Student: Which surface does this nanobody cover? The target is NADH dehydrogenase [ubiquinone] 1 alpha subcomplex subunit 2.

Target sequence: MAAAVVRGLGSALAKNLREIRIHVCQTSAASKGTRDFVEQHYVDLKRANADFPILVRECSGVEARLWARYDLGKERSVSLDNMSVDQVAQSLHTLVQAKP

Starting nanobody: QVQLVESGGGLVQAGGSLRLSCAASGLEFEFYGMGWFRQAPGKEREFVAAIRMFGGIDYADSVKGRFTISRDNSKNTQYLQMNSLKPEDTAVYYCAAGRRLLLIRESDYAYWGQGTQVTVSS

Folding the sequences together gives this model.
Amino acid sequence: MAAAVVRGLGSALAKNLREIRIHVCQTSAASKGTRDFVEQHYVDLKRANADFPILVRECSGVEARLWARYDLGKERSVSLDNMSVDQVAQSLHTLVQAKP
Amino acid sequence: QVQLVESGGGLVQAGGSLRLSCAASGLEFEFYGMGWFRQAPGKEREFVAAIRMFGGIDYADSVKGRFTISRDNSKNTQYLQMNSLKPEDTAVYYCAAGRRLLLIRESDYAYWGQGTQVTVSS
Repeated sequence: MAAAVVRGLGSALAKNLREIRIHVCQTSAASKGTRDFVEQHYVDLKRANADFPILVRECSGVEARLWARYDLGKERSVSLDNMSVDQVAQSLHTLVQAKP
Repeated sequence: QVQLVESGGGLVQAGGSLRLSCAASGLEFEFYGMGWFRQAPGKEREFVAAIRMFGGIDYADSVKGRFTISRDNSKNTQYLQMNSLKPEDTAVYYCAAGRRLLLIRESDYAYWGQGTQVTVSS
């Protein structure tokens, strides 16, 4: 459940990550779960991680995608297209827990 | 308590310019998208412009190229620069705030200002 995943992350984003980026289409069906995740959970996540960059970019027609930047310029990404809110939250958790 | 207070309205000749301001208090401004609606006498309130929390901007077709929306999060204020004004722009202009990613409809907004009158004479 997305809310529980976000609560479990707490203030720990900066422990492993340096930045998160979310690309999302403001209208497409493929981005609906990502839009819902941002609308429902971005504020709580940002409040818990106030100094951590969480960048949301809205572009017409863009593939919904989550990017994580780690130390030494290393990055990973995952497509969020057609994911539910819960799947988006789980994808974030997976990237936060990754061992680059 | 959330308050949105519009200012900058008034009477202006056609072709002129006005800048509207909306000062917000009682909310974490950086987490809200901001918008402007307007209502002419006897008409329904209509969307004018929005600037979303992440910087996306939308305009009604009738104002594109003439109006510019902006925000200053350090001052908890959004602005509407209205250039090349026409008599058809005469209306009460309302500031609104919401958390939706798409902010085109009245139902997308949780908070509303009291409105400021803009009158464009020919």

Tutor: It covers a helical face running from Arg35 to Arg47, plus Val56 and Glu58 on a strand. Target Val38, Tyr42 and Val43 offer nonpolar surface, with Glu39 and other charges around them. Numbering is sequential along each chain, with no antibody scheme. All structures here, and all verdicts on whether binding rises, falls or holds, come from computation rather than measurement.

Student: With the starting design as the reference, what does F54D+L101V+L102I do?

Tutor: Predicted affinity is far lower, and no reliable pose emerges. In the reference, CDR2's Phe54 lies against target Val38, Tyr42 and Val56, while CDR3's Leu101 touches Arg35, Val38 and Glu39; its neighbour Leu102 only grazes the target. Aspartate probably suits that nonpolar patch poorly, though its effect isn't isolated.

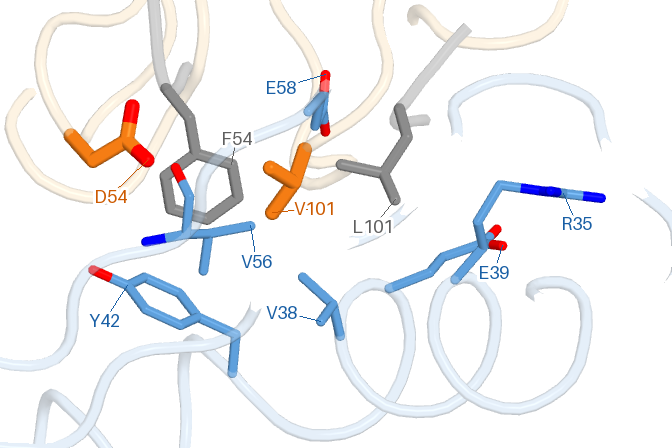
L101V and F54D near target Arg35, Val38, Glu39 and Tyr42, with old side chains gray, new ones orange and target residues blue. Throughout, dashed lines are the polar contacts of just the one model drawn; the discussion ignores those that don't recur across predictions.

Student: And F31Y+M53R+S107E?

Tutor: This mutant is predicted to bind worse. CDR1's Phe31 rests on target Tyr42, Val43, Lys46 and Arg47; tyrosine keeps only the first two. Arg53 hardly reaches Tyr42, which Met53 covers, and position 107 has no steady contact either way. Binder Arg100 also loses its salt bridge to target Glu39.

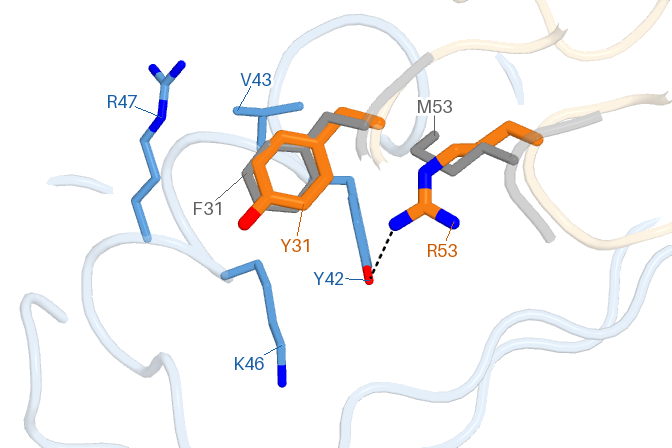
F31Y and M53R with target Tyr42, Val43, Lys46 and Arg47.

Student: What about F31R+F54H?

Tutor: The modelled interaction gets weaker. Arg31 forms a salt bridge with target Asp44 but sits near the like charge of Arg47. His54 hydrogen-bonds to target Glu58 while giving up Val38. The new polar contacts apparently don't repay the lost packing.

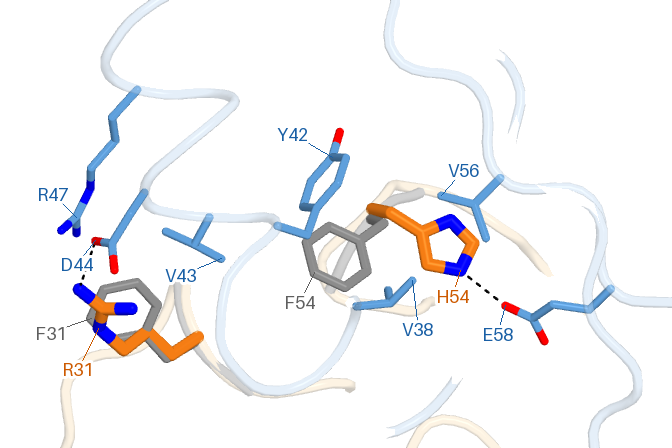
F54H and F31R near target Val38, Tyr42, Asp44, Arg47 and Glu58, with the old binder laid onto the new pose.

Student: How does F31D+R100H fare?

Tutor: Much worse in the prediction, with no trustworthy placement. Aspartate removes the ring lying along the target helix, and histidine, mostly uncharged, is unlikely to replace Arg100's salt bridge to target Glu39. Either could matter.

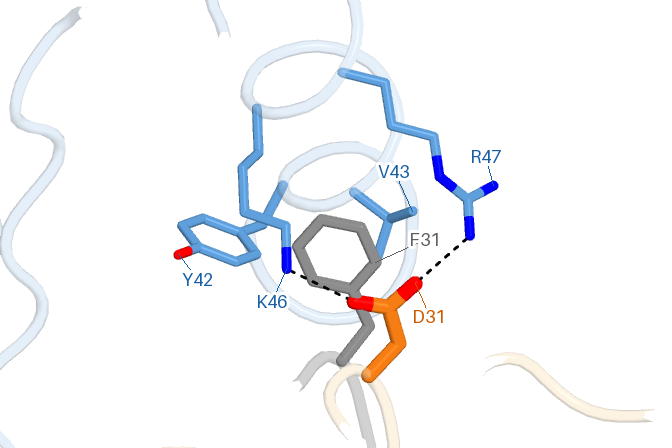
F31D beside target Tyr42, Val43, Lys46 and Arg47.

Student: What happens with F54I+R99G+L101F?

Tutor: Predicted affinity drops sharply, leaving the pose uncertain. Glycine removes Arg99's contact with target Val43 and may loosen CDR3. Positions 54 and 101 stay hydrophobic but change shape, so nonpolar character alone may not be enough.

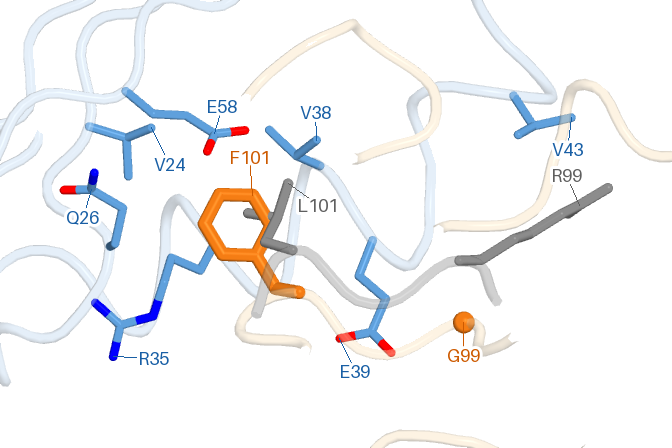
L101F and R99G near target Arg35, Val38, Glu39 and Val43.

Student: And F54D+R99Y+L101N?

Tutor: It is predicted to bind far worse, without a dependable pose. Tyr99 would remove a positive charge near target Arg47, but both binder side chains that cover target Val38 become polar, which plausibly costs more.

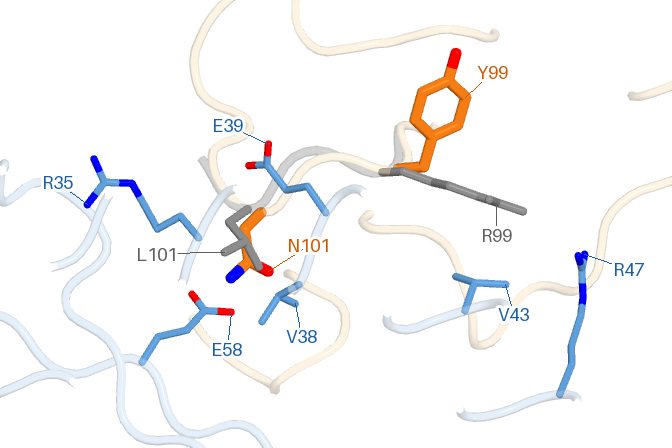
R99Y and L101N near target Val38, Glu39, Val43 and Arg47, with the mutant laid onto the reference pose.

Student: What does F54Y+L101H+L102R give?

Tutor: A weaker modelled interaction. Tyr54 keeps phenylalanine's contacts and adds a hydrogen bond to target Glu58, while Arg102 stays peripheral. His101 retains only target Arg35, losing Val38, Glu39 and the backbone hydrogen bond Leu101 makes to Glu39. That loss is a plausible cause.

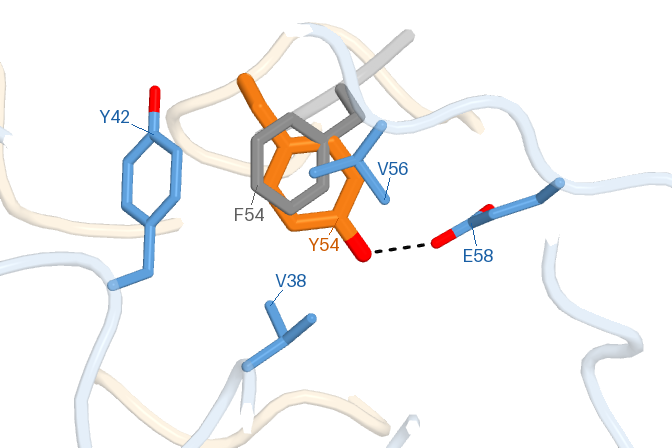
F54Y with target Val38, Tyr42, Val56 and Glu58.

Student: How about R99K+L101H?

Tutor: Predicted affinity is much lower, and the binder has no clear placement. Lysine preserves the charge at 99, so suspicion again falls on a polar ring replacing leuc101's close packing along the target helix, although lysine may contribute.

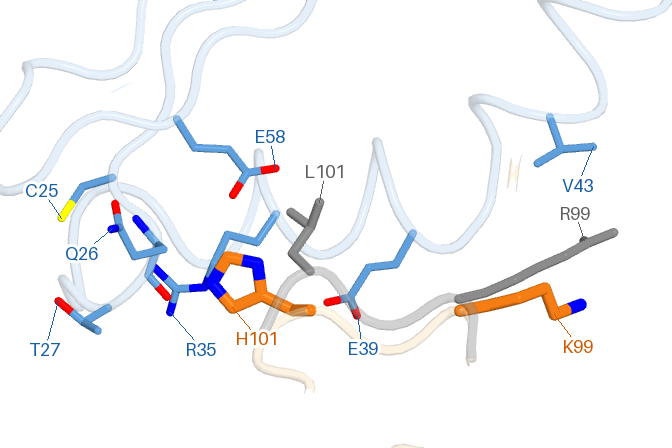
L101H and R99K near target Arg35, Glu39 and Val43, with the mutant laid onto the reference pose.

Student: And F31Y+R52S+M53R?

Tutor: The modelled interaction gets far weaker, with no convincing pose. Serine cannot make Arg52's salt bridge to target Glu58. That loss might matter here because the binder's two contacts with Tyr42 from positions 31 and 53 change too.

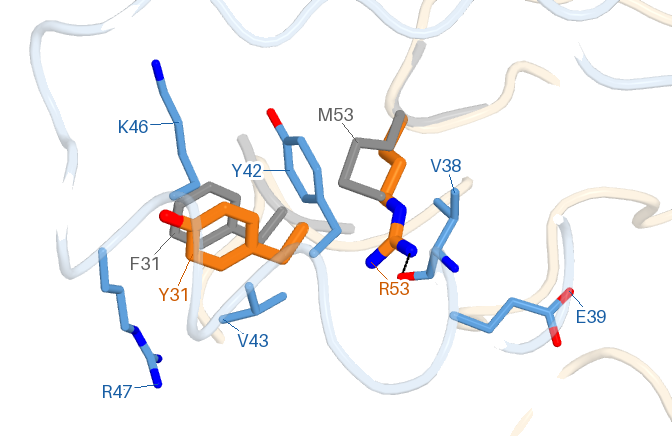
F31Y and M53R near target Tyr42, Val43, Lys46 and Arg47.

Student: What if it is F31T+R52S+M53R?

Tutor: Again the binder is predicted to bind far worse, and its position is unresolved. Threonine offers the target helix less surface than a ring, but since the tyrosine version fares similarly, this says little about position 31.

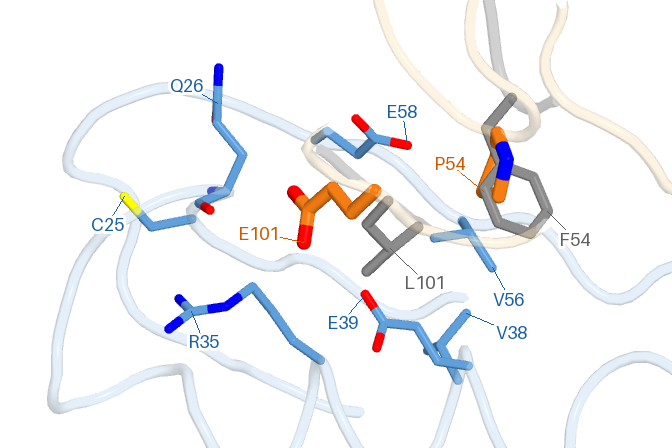
L101E and F54P near target Arg35, Val38, Glu39 and Val56, with the mutant laid onto the reference pose.

Student: Let me put those in order, since F54P+L101E comes before the threonine mutant. What does it do?

Tutor: Its predicted affinity is far lower, with no reliable pose. Proline removes the ring covering target Val38, Tyr42 and Val56 and constrains CDR2, while Glu101 would bring a negative charge beside target Glu39. F31T+R52S+M53R follows it, against the same reference, with the large predicted loss just described.

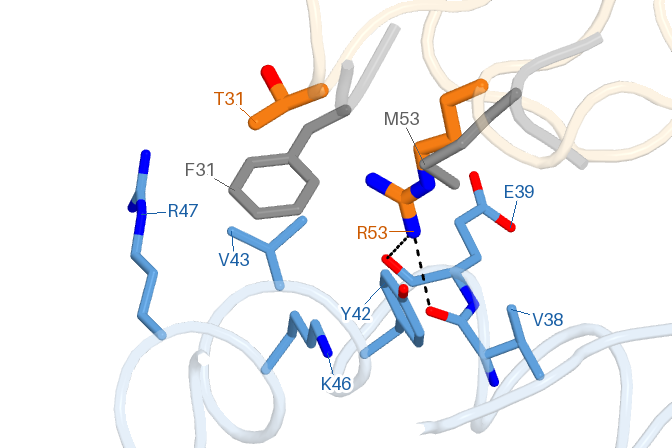
F31T and M53R near target Tyr42, Val43, Lys46 and Arg47.

Student: What comes of F54L+R100L+L102Q?

Tutor: A far weaker modelled interaction. Leu54 no longer reaches target Val38. Leu100 packs against Val38, Glu39 and Val43, binder Arg99 takes over the salt bridge to Glu39, and Gln102 stays marginal. Binder Phe31 leaves Tyr42. With gains as well as losses, the contacts don't explain so large a drop.

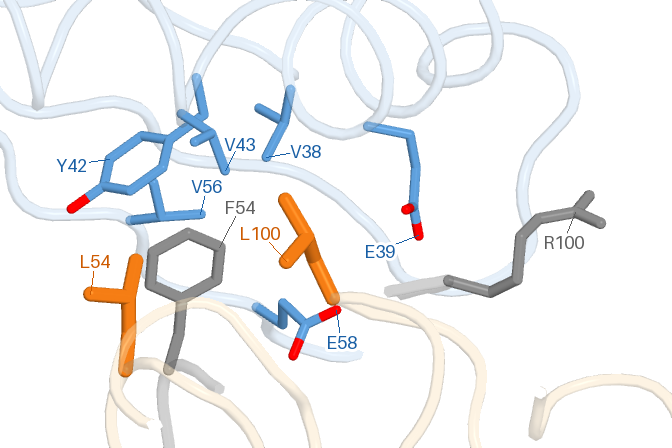
F54L and R100L with target Val38, Glu39, Tyr42 and Val43.

Student: And E28D+R52S?

Tutor: Predicted affinity is higher, so this becomes the reference. In CDR1, the shorter Asp28 keeps the salt bridge to target Arg47. Ser52 replaces arginine's salt bridge to target Glu58 with a hydrogen bond. Perhaps the small side chain lets CDR2 settle better, since Phe54 now touches Glu58 too. That salt bridge is evidently dispensable in this setting.

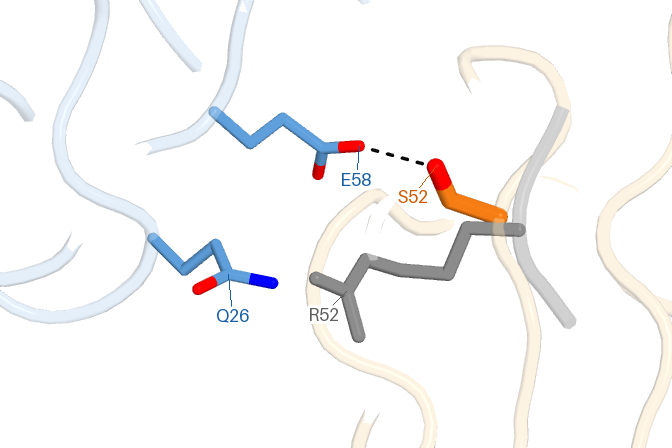
R52S beside target Gln26 and Glu58.

Student: What does F54Y+L102F do from there?

Tutor: It is predicted to bind much worse, with no credible pose. Leu102 now rests on target Thr27, so a larger ring there, or the added hydroxyl at 54, might crowd the interface. The two can't be separated.

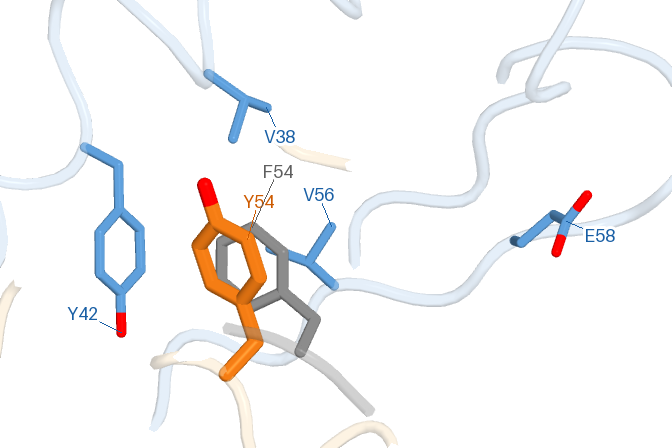
F54Y near target Val38, Tyr42, Val56 and Glu58.

Student: And D28E+L101V?

Tutor: Predicted affinity is essentially unchanged, and the reference stays. Glu28 still pairs with target Arg47. Val101 trades target Val38 for Gln26 but keeps Arg35, Glu39 and the backbone hydrogen bond. Either acid at 28, and a smaller aliphatic residue at 101, seem tolerable.

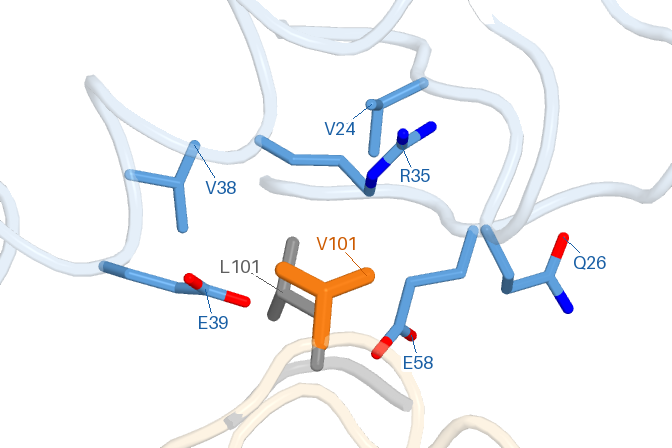
L101V with target Gln26, Arg35, Val38 and Glu39.

Student: How about F31Y+M53R+Y109F?

Tutor: The modelled interaction gets much weaker, and the pose is indeterminate. Binder Tyr109 has no steady target contact to lose. Arg53 again replaces the methionine on target Tyr42, possibly a poor place for a charge, though it never comes alone.

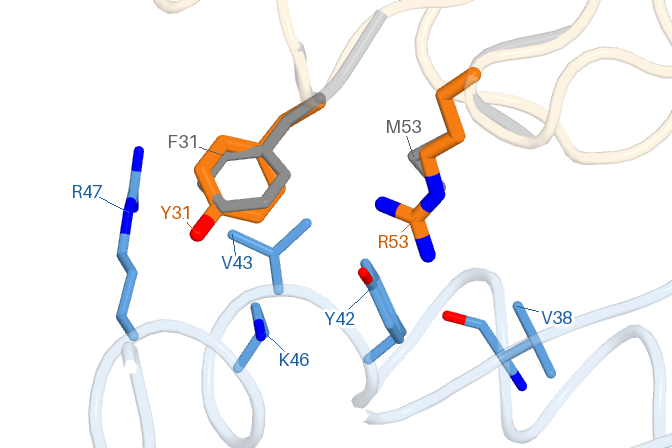
F31Y and M53R near target Tyr42, Val43 and Arg47, with the mutant laid onto the reference pose.

Student: What about S52L+R99Y?

Tutor: Predicted affinity falls a long way, with no settled pose. Leucine cannot make Ser52's hydrogen bond to target Glu58, and removing Arg99's charge near target Arg47 brings no rescue.

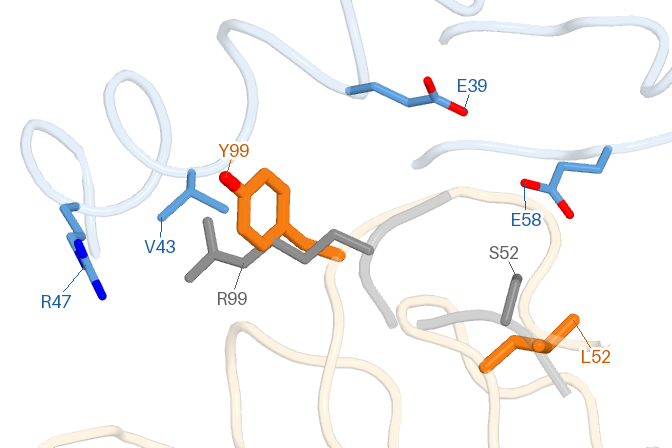
R99Y and S52L near target Glu39, Val43, Arg47 and Glu58.

Student: And F31Y+I57T+L103A?

Tutor: This one is predicted to bind better, and its mutations are kept. Tyr31 packs on target Val43 and Arg47, giving up Tyr42 and Lys46. Positions 57 and 103 have no steady target contact before or after. Binder Arg99 leaves Arg47 for Glu39, and Arg100 swaps its Glu39 salt bridge for hydrogen bonds involving the backbone. That CDR3 rearrangement may explain the gain, but no single mutation can be credited.

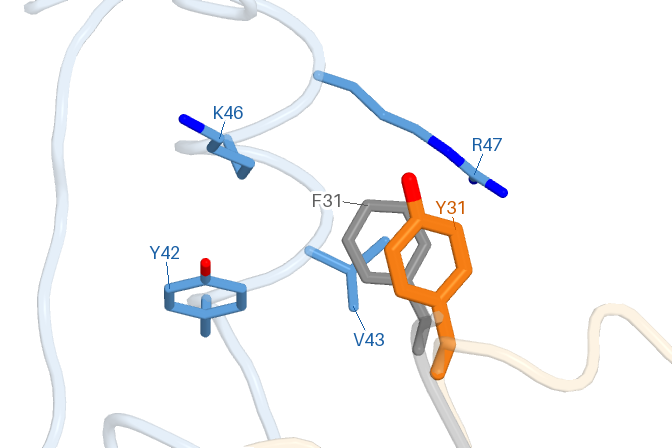
F31Y with target Tyr42, Val43, Lys46 and Arg47.

Student: Which design comes out best overall?

Tutor: That last mutant, carrying E28D+F31Y+R52S+I57T+L103A. It is predicted to bind far better than the start, with moderate confidence in the interface.

Final nanobody: QVQLVESGGGLVQAGGSLRLSCAASGLDFEYYGMGWFRQAPGKEREFVAAISMFGGTDYADSVKGRFTISRDNSKNTQYLQMNSLKPEDTAVYYCAAGRRLLAIRESDYAYWGQGTQVTVSS

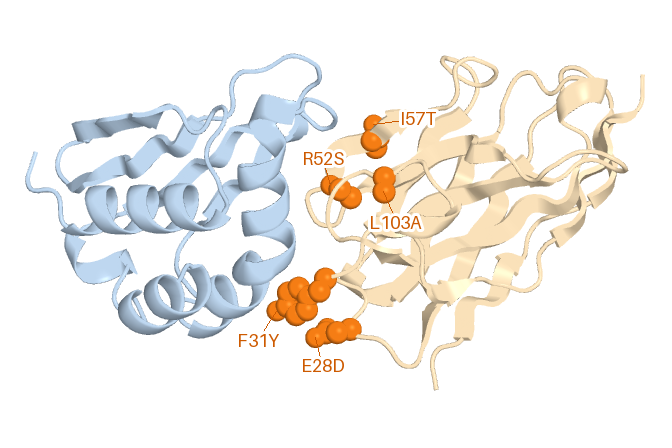
The whole final complex, target pale blue and binder pale orange, with side chains that differ from the start as orange spheres.

Student: So what does this target want from a binder?

Tutor: The predictions favor nonpolar cover for its helix: Phe54 over target Val38, Tyr42 and Val56, Met53 on Tyr42, an aromatic ring at 31 against Val43 and Arg47, and leucine or valine at 101, its backbone bonded to Glu39. Around that, they favor an acid at 28 for target Arg47, serine at 52 for Glu58, and arginines at 99 and 100 against Glu39. They disfavor replacing Phe54, arginine at 53, and polar or bulky residues at 101, though all of these are judged only in combination with other mutations.